The target is a type II toxin-antitoxin system VapC family toxin from the Microgenomates group.

Target sequence: MGETKVIIDSNVFVAVFLLEDSLHGQATQLVSQLKRQGAIFYAINLVLQESATVLSMRKGMTSARTFYAAVHDFVDQMIPFDERIEKESWNIFLSQTKKGTSFVDCAILASVHHYTIDKIASFDRFYPKEYLVPVVQ

Starting minibinder sequence: DEERRRRRRRRFRAMLRRLMPFIAWFIRENGIEDPEEIADVTRTMLNTYSALALGDLDAEEARARQ

Predicted structure:
């Protein structure tokens, strides 16, 4: 039985790296809980790019640089956004019927399938509930 | 138990001591001089690495009990 594979969404990265984020406490608690359980953290590179951009916009480039300097200690396995993941991401995105679905959310789902990921760490309700790591209020 | 909690706290403090030189290096390397920015970077790095380190220590203790 291997360790649980958990893919991290940008809203978790942003909440951990932005002290003023209302979810900061929940995000740091979630990360600590997952590490306690022996989870292996995955992230797709698009999520790192999105997280850095969000931090730069909300706080500034020092925040983005702080994130970039620390994120590779955070993530155990980086997933490249390659042609196979791209094709599936587009198929998922284009099949959505509801407004507001991000392409990066679809890329996370594609990564779950291709890398046999067990759980998704995210505050977004887009994902199937059976994949979401429970968040303690 | 109490002894296990004390050992965890000691290991946590040791990890934080190694982190402070890294934060200082990062601040110097990026030319950060604004006191508010320095405080923000420092607190952010401490919180992030503490969350990772505390989880790792708990997992290590659980494995050791097998």
């Amino acid at each position: 039985m291997g360790e649980t594979k958990v893919i991290i969404d940008s809203n978790v990265f942003v909440a951990v790296f932005l002290l003023e984020d209302s979810l900061h406490g929940q995000a740091t608690q979630l990360v600590s809980q997952l590490k306690r359980q022996g989870a292996i953290f995955y992230a797709i590179n698009l999520v790192l790019q999105e997280s850095a951009t969000v931090l730069s916009m909300r706080k500034g480039m020092t925040s983005a640089r702080t994130f970039y300097a620390a994120v590779h200690d955070f993530v155990d396995q980086m997933i490249p956004f390659d042609e196979r993941i791209e094709k599936e991401s587009w198929n998922i995105f284009l099949s959505q019927t509801k407004k507001g679905t991000s392409f990066v959310d679809c890329a996370i789902l594609a990564s779950v399938h291709h890398y046999t990921i067990d759980k998704i760490a995210s505050f977004d309700r887009f994902y199937p509930k059976e994949y979401l790591v429970p968040v303690v209020q | 138990d109490e002894e296990r909690r004390r050992r965890r706290r000691r290991r946590f403090r040791a990890m934080l001591r190694r982190l402070m030189p890294f934060i200082a290096w990062f601040i110097r390397e990026n030319g950060i001089e604004d006191p508010e920015e320095i405080a923000d970077v420092t607190r952010t790095m401490l919180n992030t690495y503490s969350a990772l380190a505390l989880g790792d220590l708990d997992a290590e203790e659980a494995r050791a009990r097998q």

All structures and binding outcomes here are computed predictions, and none has been measured.

## Candidate 1

The first mutation modeled in the binder is Asp58Glu, and it appears to impair binding relative to the starting design. Asp58, on the binder's second helix, forms a salt bridge with target Arg36. Glutamate keeps the charge and adds a methylene, but the variant cannot be placed reliably on the target, so the cause is uncertain. The starting design remains the running best.

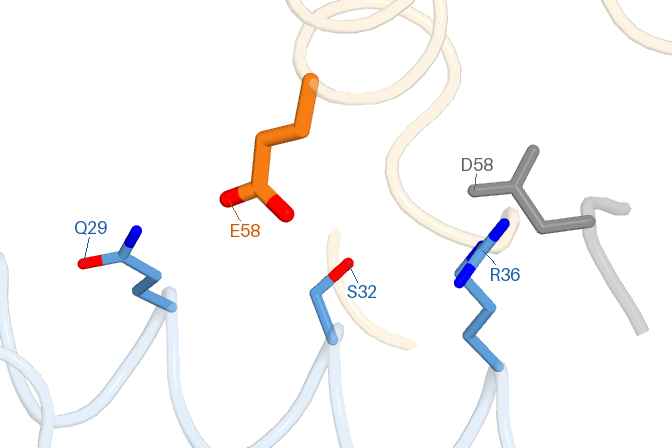
Asp58Glu is overlaid on the earlier pose, with the old side chain gray, the new one orange, and target Gln29, Ser32 and Arg36 blue. Only one of the repeated predictions is pictured each time, with dashes for its possible hydrogen bonds; some don't hold up in repeat predictions, and the text doesn't count them.

## Candidate 2

Asp40Ala+Asp58Asn is predicted to make the binder far inferior to the running best. In helix 2, alanine removes a negative charge close to the like-charged target Glu20, while asparagine removes the charge that pairs with target Arg36. The resulting pose is too uncertain to interpret, and neither mutation can be blamed alone. Both are dropped.

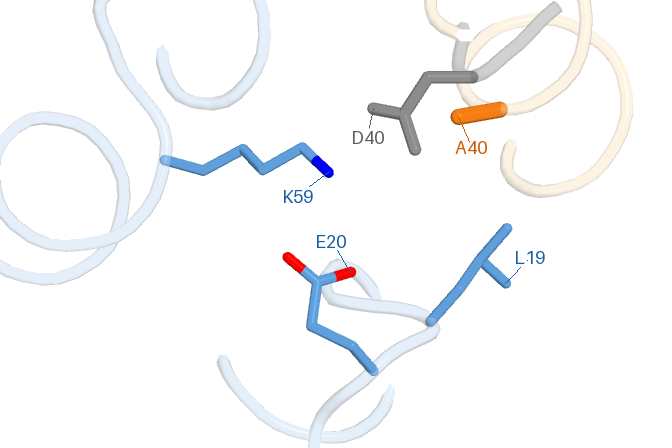
Asp40Ala is shown with target Leu19, Glu20 and Lys59.

## Candidate 3

For Phe26Met, the computed call is greatly weakened binding. Phe26, on helix 1, rests against Arg65, Thr66 and Ala69 of a target helix. Flexible methionine may cover that surface less well than a flat ring, although no dependable pose emerges to confirm this. Phe26 stays.

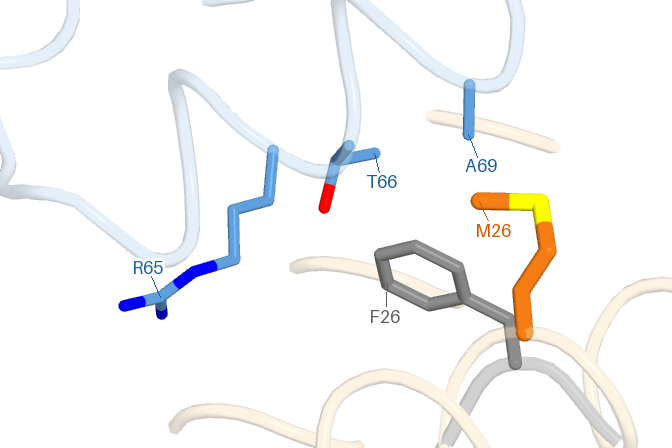
Phe26Met is shown with target Arg65, Thr66 and Ala69.

## Candidate 4

The Asp56Ser variant is expected to bind more avidly than the running best. Either side chain at this helix 2 position only grazes target Lys35, so local contacts do not explain the gain. Binder Leu52 newly meets target Phe41, which may reflect a small shift in how the helix sits. Asp56Ser is carried forward.

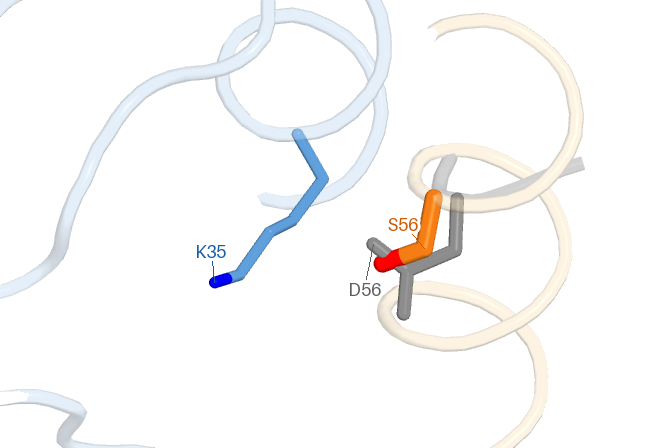
Asp56Ser is shown with target Lys35.

## Candidate 5

I'd call Ala51Leu a predicted winner for binding. Ala51, on helix 2, hardly reaches the target, whereas leucine settles against target Thr28, Val31 and Ser32. The larger hydrophobic side chain probably fills space that alanine leaves open. Binder Thr44 also gains target Thr66, although binder Thr48 loses target Val16 and binder Leu52 loses target Val31 and Phe41. Leu51 joins the running best.

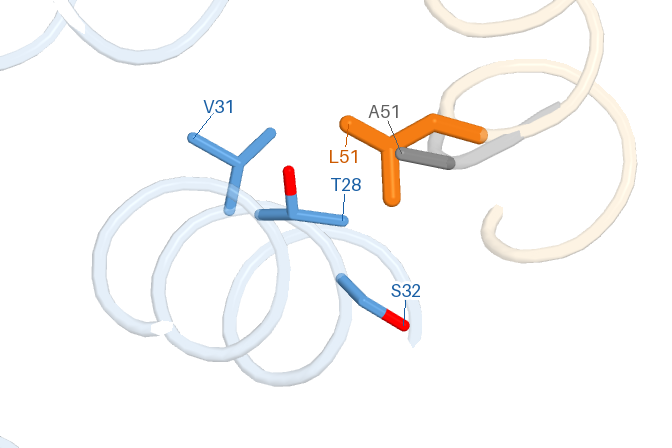
Ala51Leu is shown with target Thr28, Val31 and Ser32.

## Candidate 6

In the model, Asn47His+Thr48Val strengthens binding. Asn47 in helix 2 only skims the target in the running best, while histidine lies against target Leu19, His24 and Thr28 and hydrogen-bonds to Thr28. Val48 keeps threonine's contacts with target Phe17 and Phe74, replacing a hydroxyl with a methyl that plausibly suits these rings. Binder Leu51 gives up target Thr28. The mutations are carried forward together, with their separate contributions unknown.

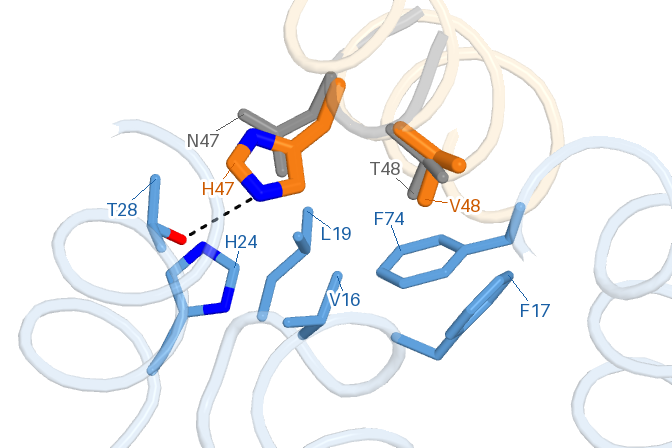
Asn47His+Thr48Val is shown with target Val16, Phe17, Leu19, His24, Thr28 and Phe74.

## Candidate 7

Modeled next is Ser56Gln, which appears to leave binding about the same. Like serine, glutamine only brushes target Lys35, so its extra length seems to offer little. Elsewhere, binder Leu51 regains target Thr28 and binder Phe22 loses target Ala69. The running best keeps Ser56.

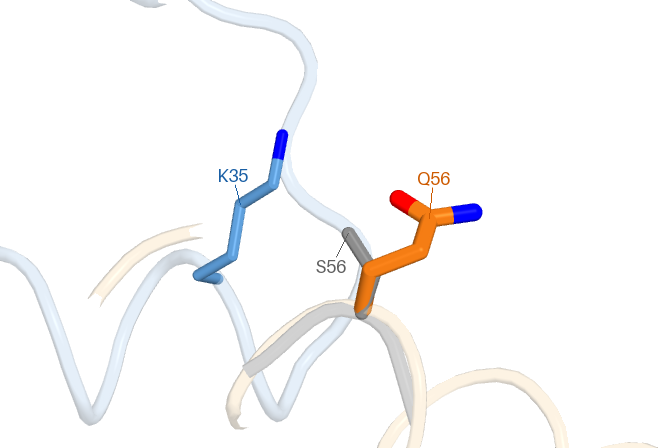
Ser56Gln is shown with target Lys35.

## Candidate 8

Phe22Tyr+Gly55Arg is expected to leave the binder far inferior to the running best. Phe22 on helix 1 sits against target Ala69, but the more polar tyrosine scarcely engages it. On helix 2, Gly55 lies at the edge of target Lys35 and Arg36, and arginine only grazes target Lys35 and Gly38. Its bulk and positive charge may disturb this basic patch, since binder Leu52 and Ala59 lose target Lys35 and Arg36, respectively. Either mutation could be responsible, and neither is kept.

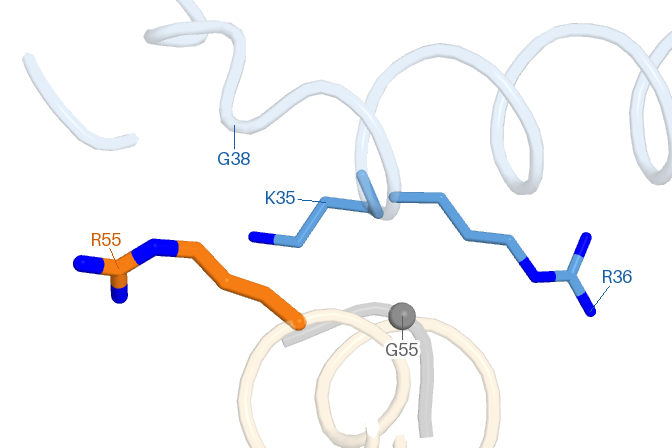
Gly55Arg is shown with target Lys35, Arg36 and Gly38.

## Candidate 9

For Phe26Tyr+Glu37Gln, the prediction is sharply weakened binding. Tyr26 keeps target Ala69 and hydrogen-bonds to the backbone of target Arg65, but loses phenylalanine's packing with Arg65 and Thr66. On helix 2, Gln37 preserves glutamate's hydrogen bond to target Thr62. Lost ring packing would fit the Phe26Met result, though this pair cannot isolate the cause. The running best is unchanged.

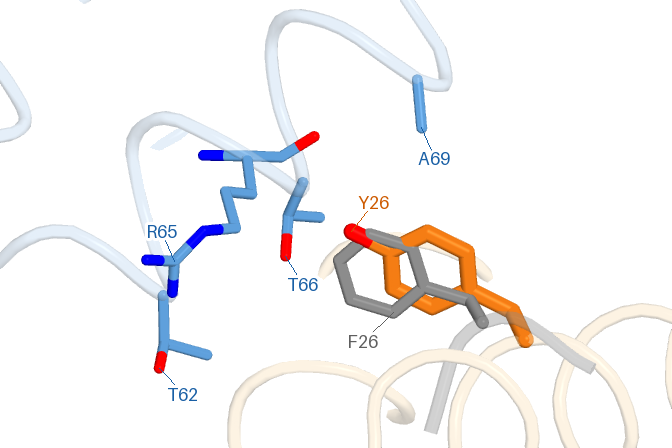
Phe26Tyr is shown with target Thr62, Arg65, Thr66 and Ala69.

## Candidate 10

The Glu37His+Leu52Arg variant is predicted to bind less avidly than the running best. His37 loses the hydrogen bond to target Thr62. Leu52 in helix 2 nestles against target Lys35 and Phe74, whereas arginine turns to target Asp73 and hydrogen-bonds to its backbone. The new bond apparently does not repay the combined polar and hydrophobic losses, and both mutations are set aside.

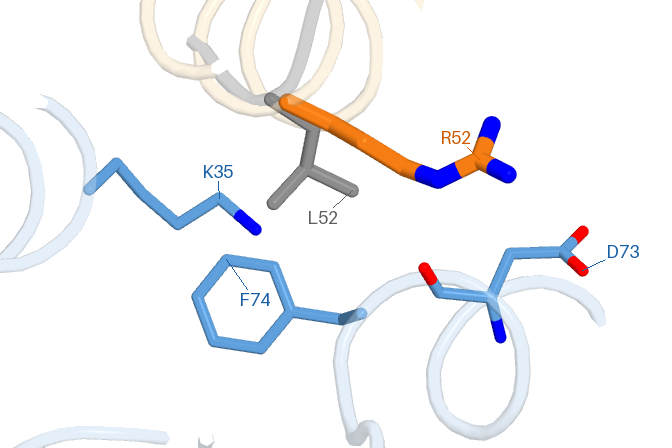
Leu52Arg is shown with target Lys35, Asp73 and Phe74.

## Candidate 11

I'd call Tyr49Arg a loser for modeled binding. Tyr49 on helix 2 covers target Ala70 and Asp73 and hydrogen-bonds to the latter. Arginine makes a salt bridge with Asp73 but leaves Ala70, and binder Val48 loses target Phe74. Pairing charges here seems to be worth less than the ring's packing, and Tyr49 is retained.

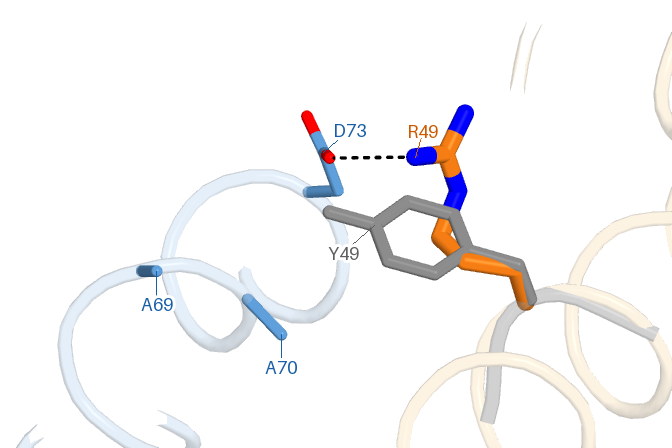
Tyr49Arg is shown with target Ala69, Ala70 and Asp73.

## Candidate 12

Arg43Leu leaves computed binding roughly as it is. Arg43 on helix 2 leans on Leu19 in a target loop. The shorter leucine hardly reaches it, and binder His47 loses that contact too, which suggests that close packing with Leu19 is dispensable. The mutation is not adopted.

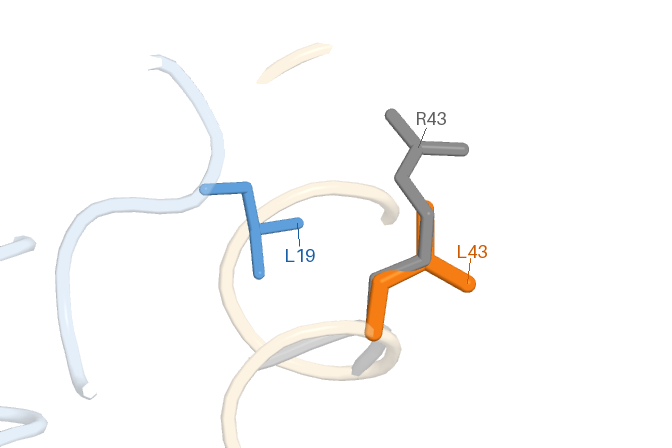
Arg43Leu is shown with target Leu19.

## Candidate 13

Here the reversion Leu51Ala is modeled, and it appears to impair binding severely. Alanine retains only glancing contact with target Val31 and Ser32. Binder His47 also leaves target Thr28 to hydrogen-bond with target His24, and binder Thr44 loses target Thr66. A restored salt bridge from binder Asp58 to target Arg36 does not compensate. Leu51 stays, probably both filling space and holding its neighbors in position.

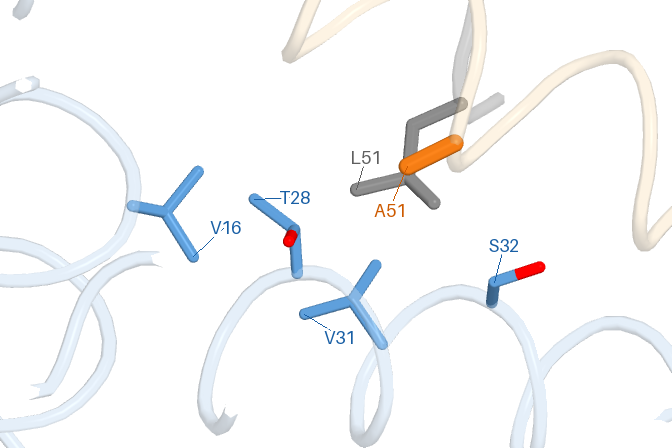
Leu51Ala is shown with target Val16, Thr28, Val31 and Ser32.

## Candidate 14

In predicted binding, Arg17Pro+Ile38Gln falls far below the running best. Neither binder position has a steady target contact before or after, so the effect is probably indirect. Proline may disrupt helix 1, and glutamine may weaken hydrophobic packing around helix 2. Binder Phe22, Arg43 and Leu52 lose target Ala69, Leu19 and Lys35, respectively, consistent with a shifted interface. The pair is discarded.

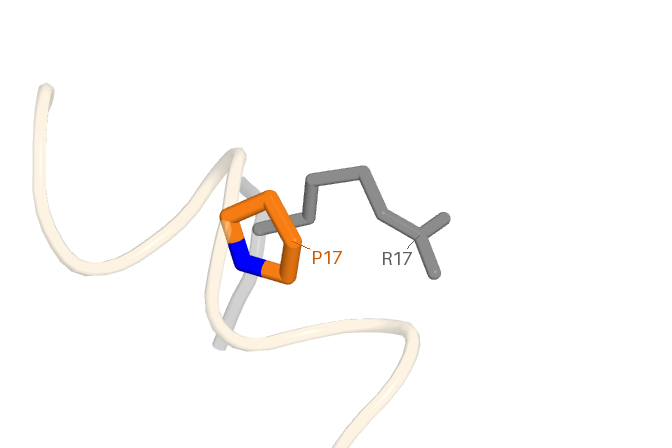
Arg17Pro is shown with no target residue close enough to draw.

## Candidate 15

For Asp58Tyr, the computed call is weakened binding. In the running best, Asp58 still lies against target Arg36, though without its original salt bridge. Tyrosine keeps that contact, but binder Phe22 and Arg43 lose target Ala69 and Leu19. Together with Asp58Glu, this suggests a preference for a side chain that is both short and acidic. Asp58 remains.

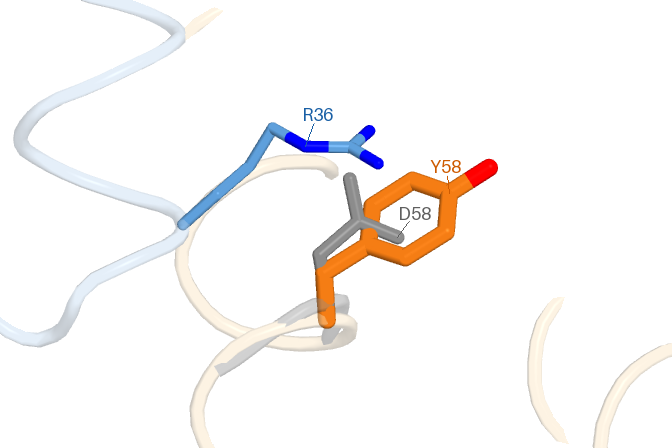
Asp58Tyr is shown with target Arg36.

## Candidate 16

The Phe26Lys+Gly55Pro variant is expected to bind far less avidly than the running best. Lys26 trades the ring's packing along target Arg65, Thr66 and Ala69 for a hydrogen bond to the Ala69 backbone and a salt bridge with target Asp73. Pro55 meets target Lys35 more closely than glycine does but may strain helix 2. Binder Asp40 also loses a salt bridge with target Lys59. The mutations' effects cannot be separated, and neither is kept.

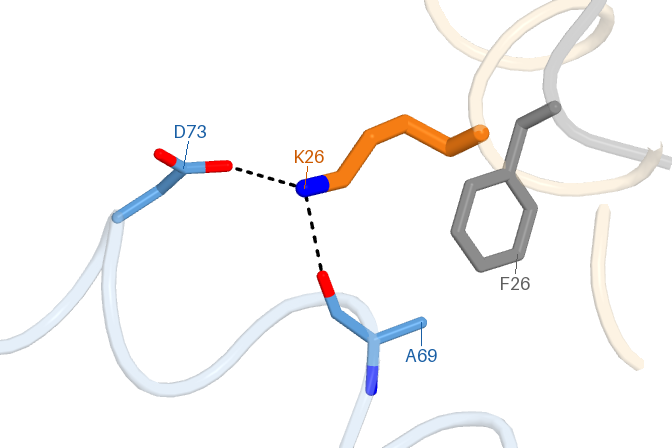
Phe26Lys is shown with target Ala69 and Asp73, with the old binder laid onto the new pose.

## The final design

The overall best carries Asn47His+Thr48Val+Ala51Leu+Asp56Ser. It is predicted to bind far better than the starting design, and its interface is modeled with confidence.

Final sequence: DEERRRRRRRRFRAMLRRLMPFIAWFIRENGIEDPEEIADVTRTMLHVYSLLALGSLDAEEARARQ

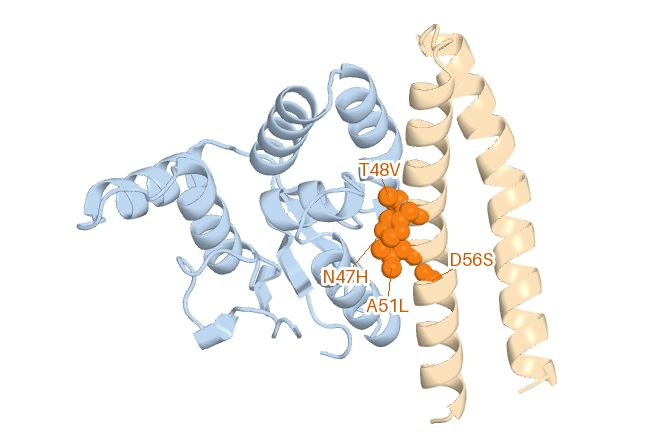
The final complex shows the target in pale blue, the binder in pale orange and the mutated side chains as orange spheres.

## What the predictions favor

The predictions favor close, largely hydrophobic packing along binder helix 2. The clearest case is leucine at position 51, against target Val31 and Ser32, since adding it helps and removing it hurts greatly. Nearby, binder Val48 meets target Phe17 and Phe74, binder Leu52 meets target Lys35 and Phe74, and binder His47 hydrogen-bonds to target Thr28, although His47 and Val48 are supported only as a pair.

Aromatic rings are favored at binder Phe26, along target Arg65, Thr66 and Ala69, and at binder Tyr49, over target Ala70 and Asp73. The preferred design also keeps acidic side chains at binder positions 37, 40 and 58, facing target Thr62, Lys59 and Arg36, with only Asp58 tested alone. Binder position 56 does better with neutral serine or glutamine than with aspartate, and position 43 tolerates leucine.

The predictions argue against trading ring or leucine packing for new hydrogen bonds or salt bridges. Less certainly, because the evidence comes from paired mutations, they also disfavor prolines within the binder's helices and added positive charge beside target Lys35 and Arg36.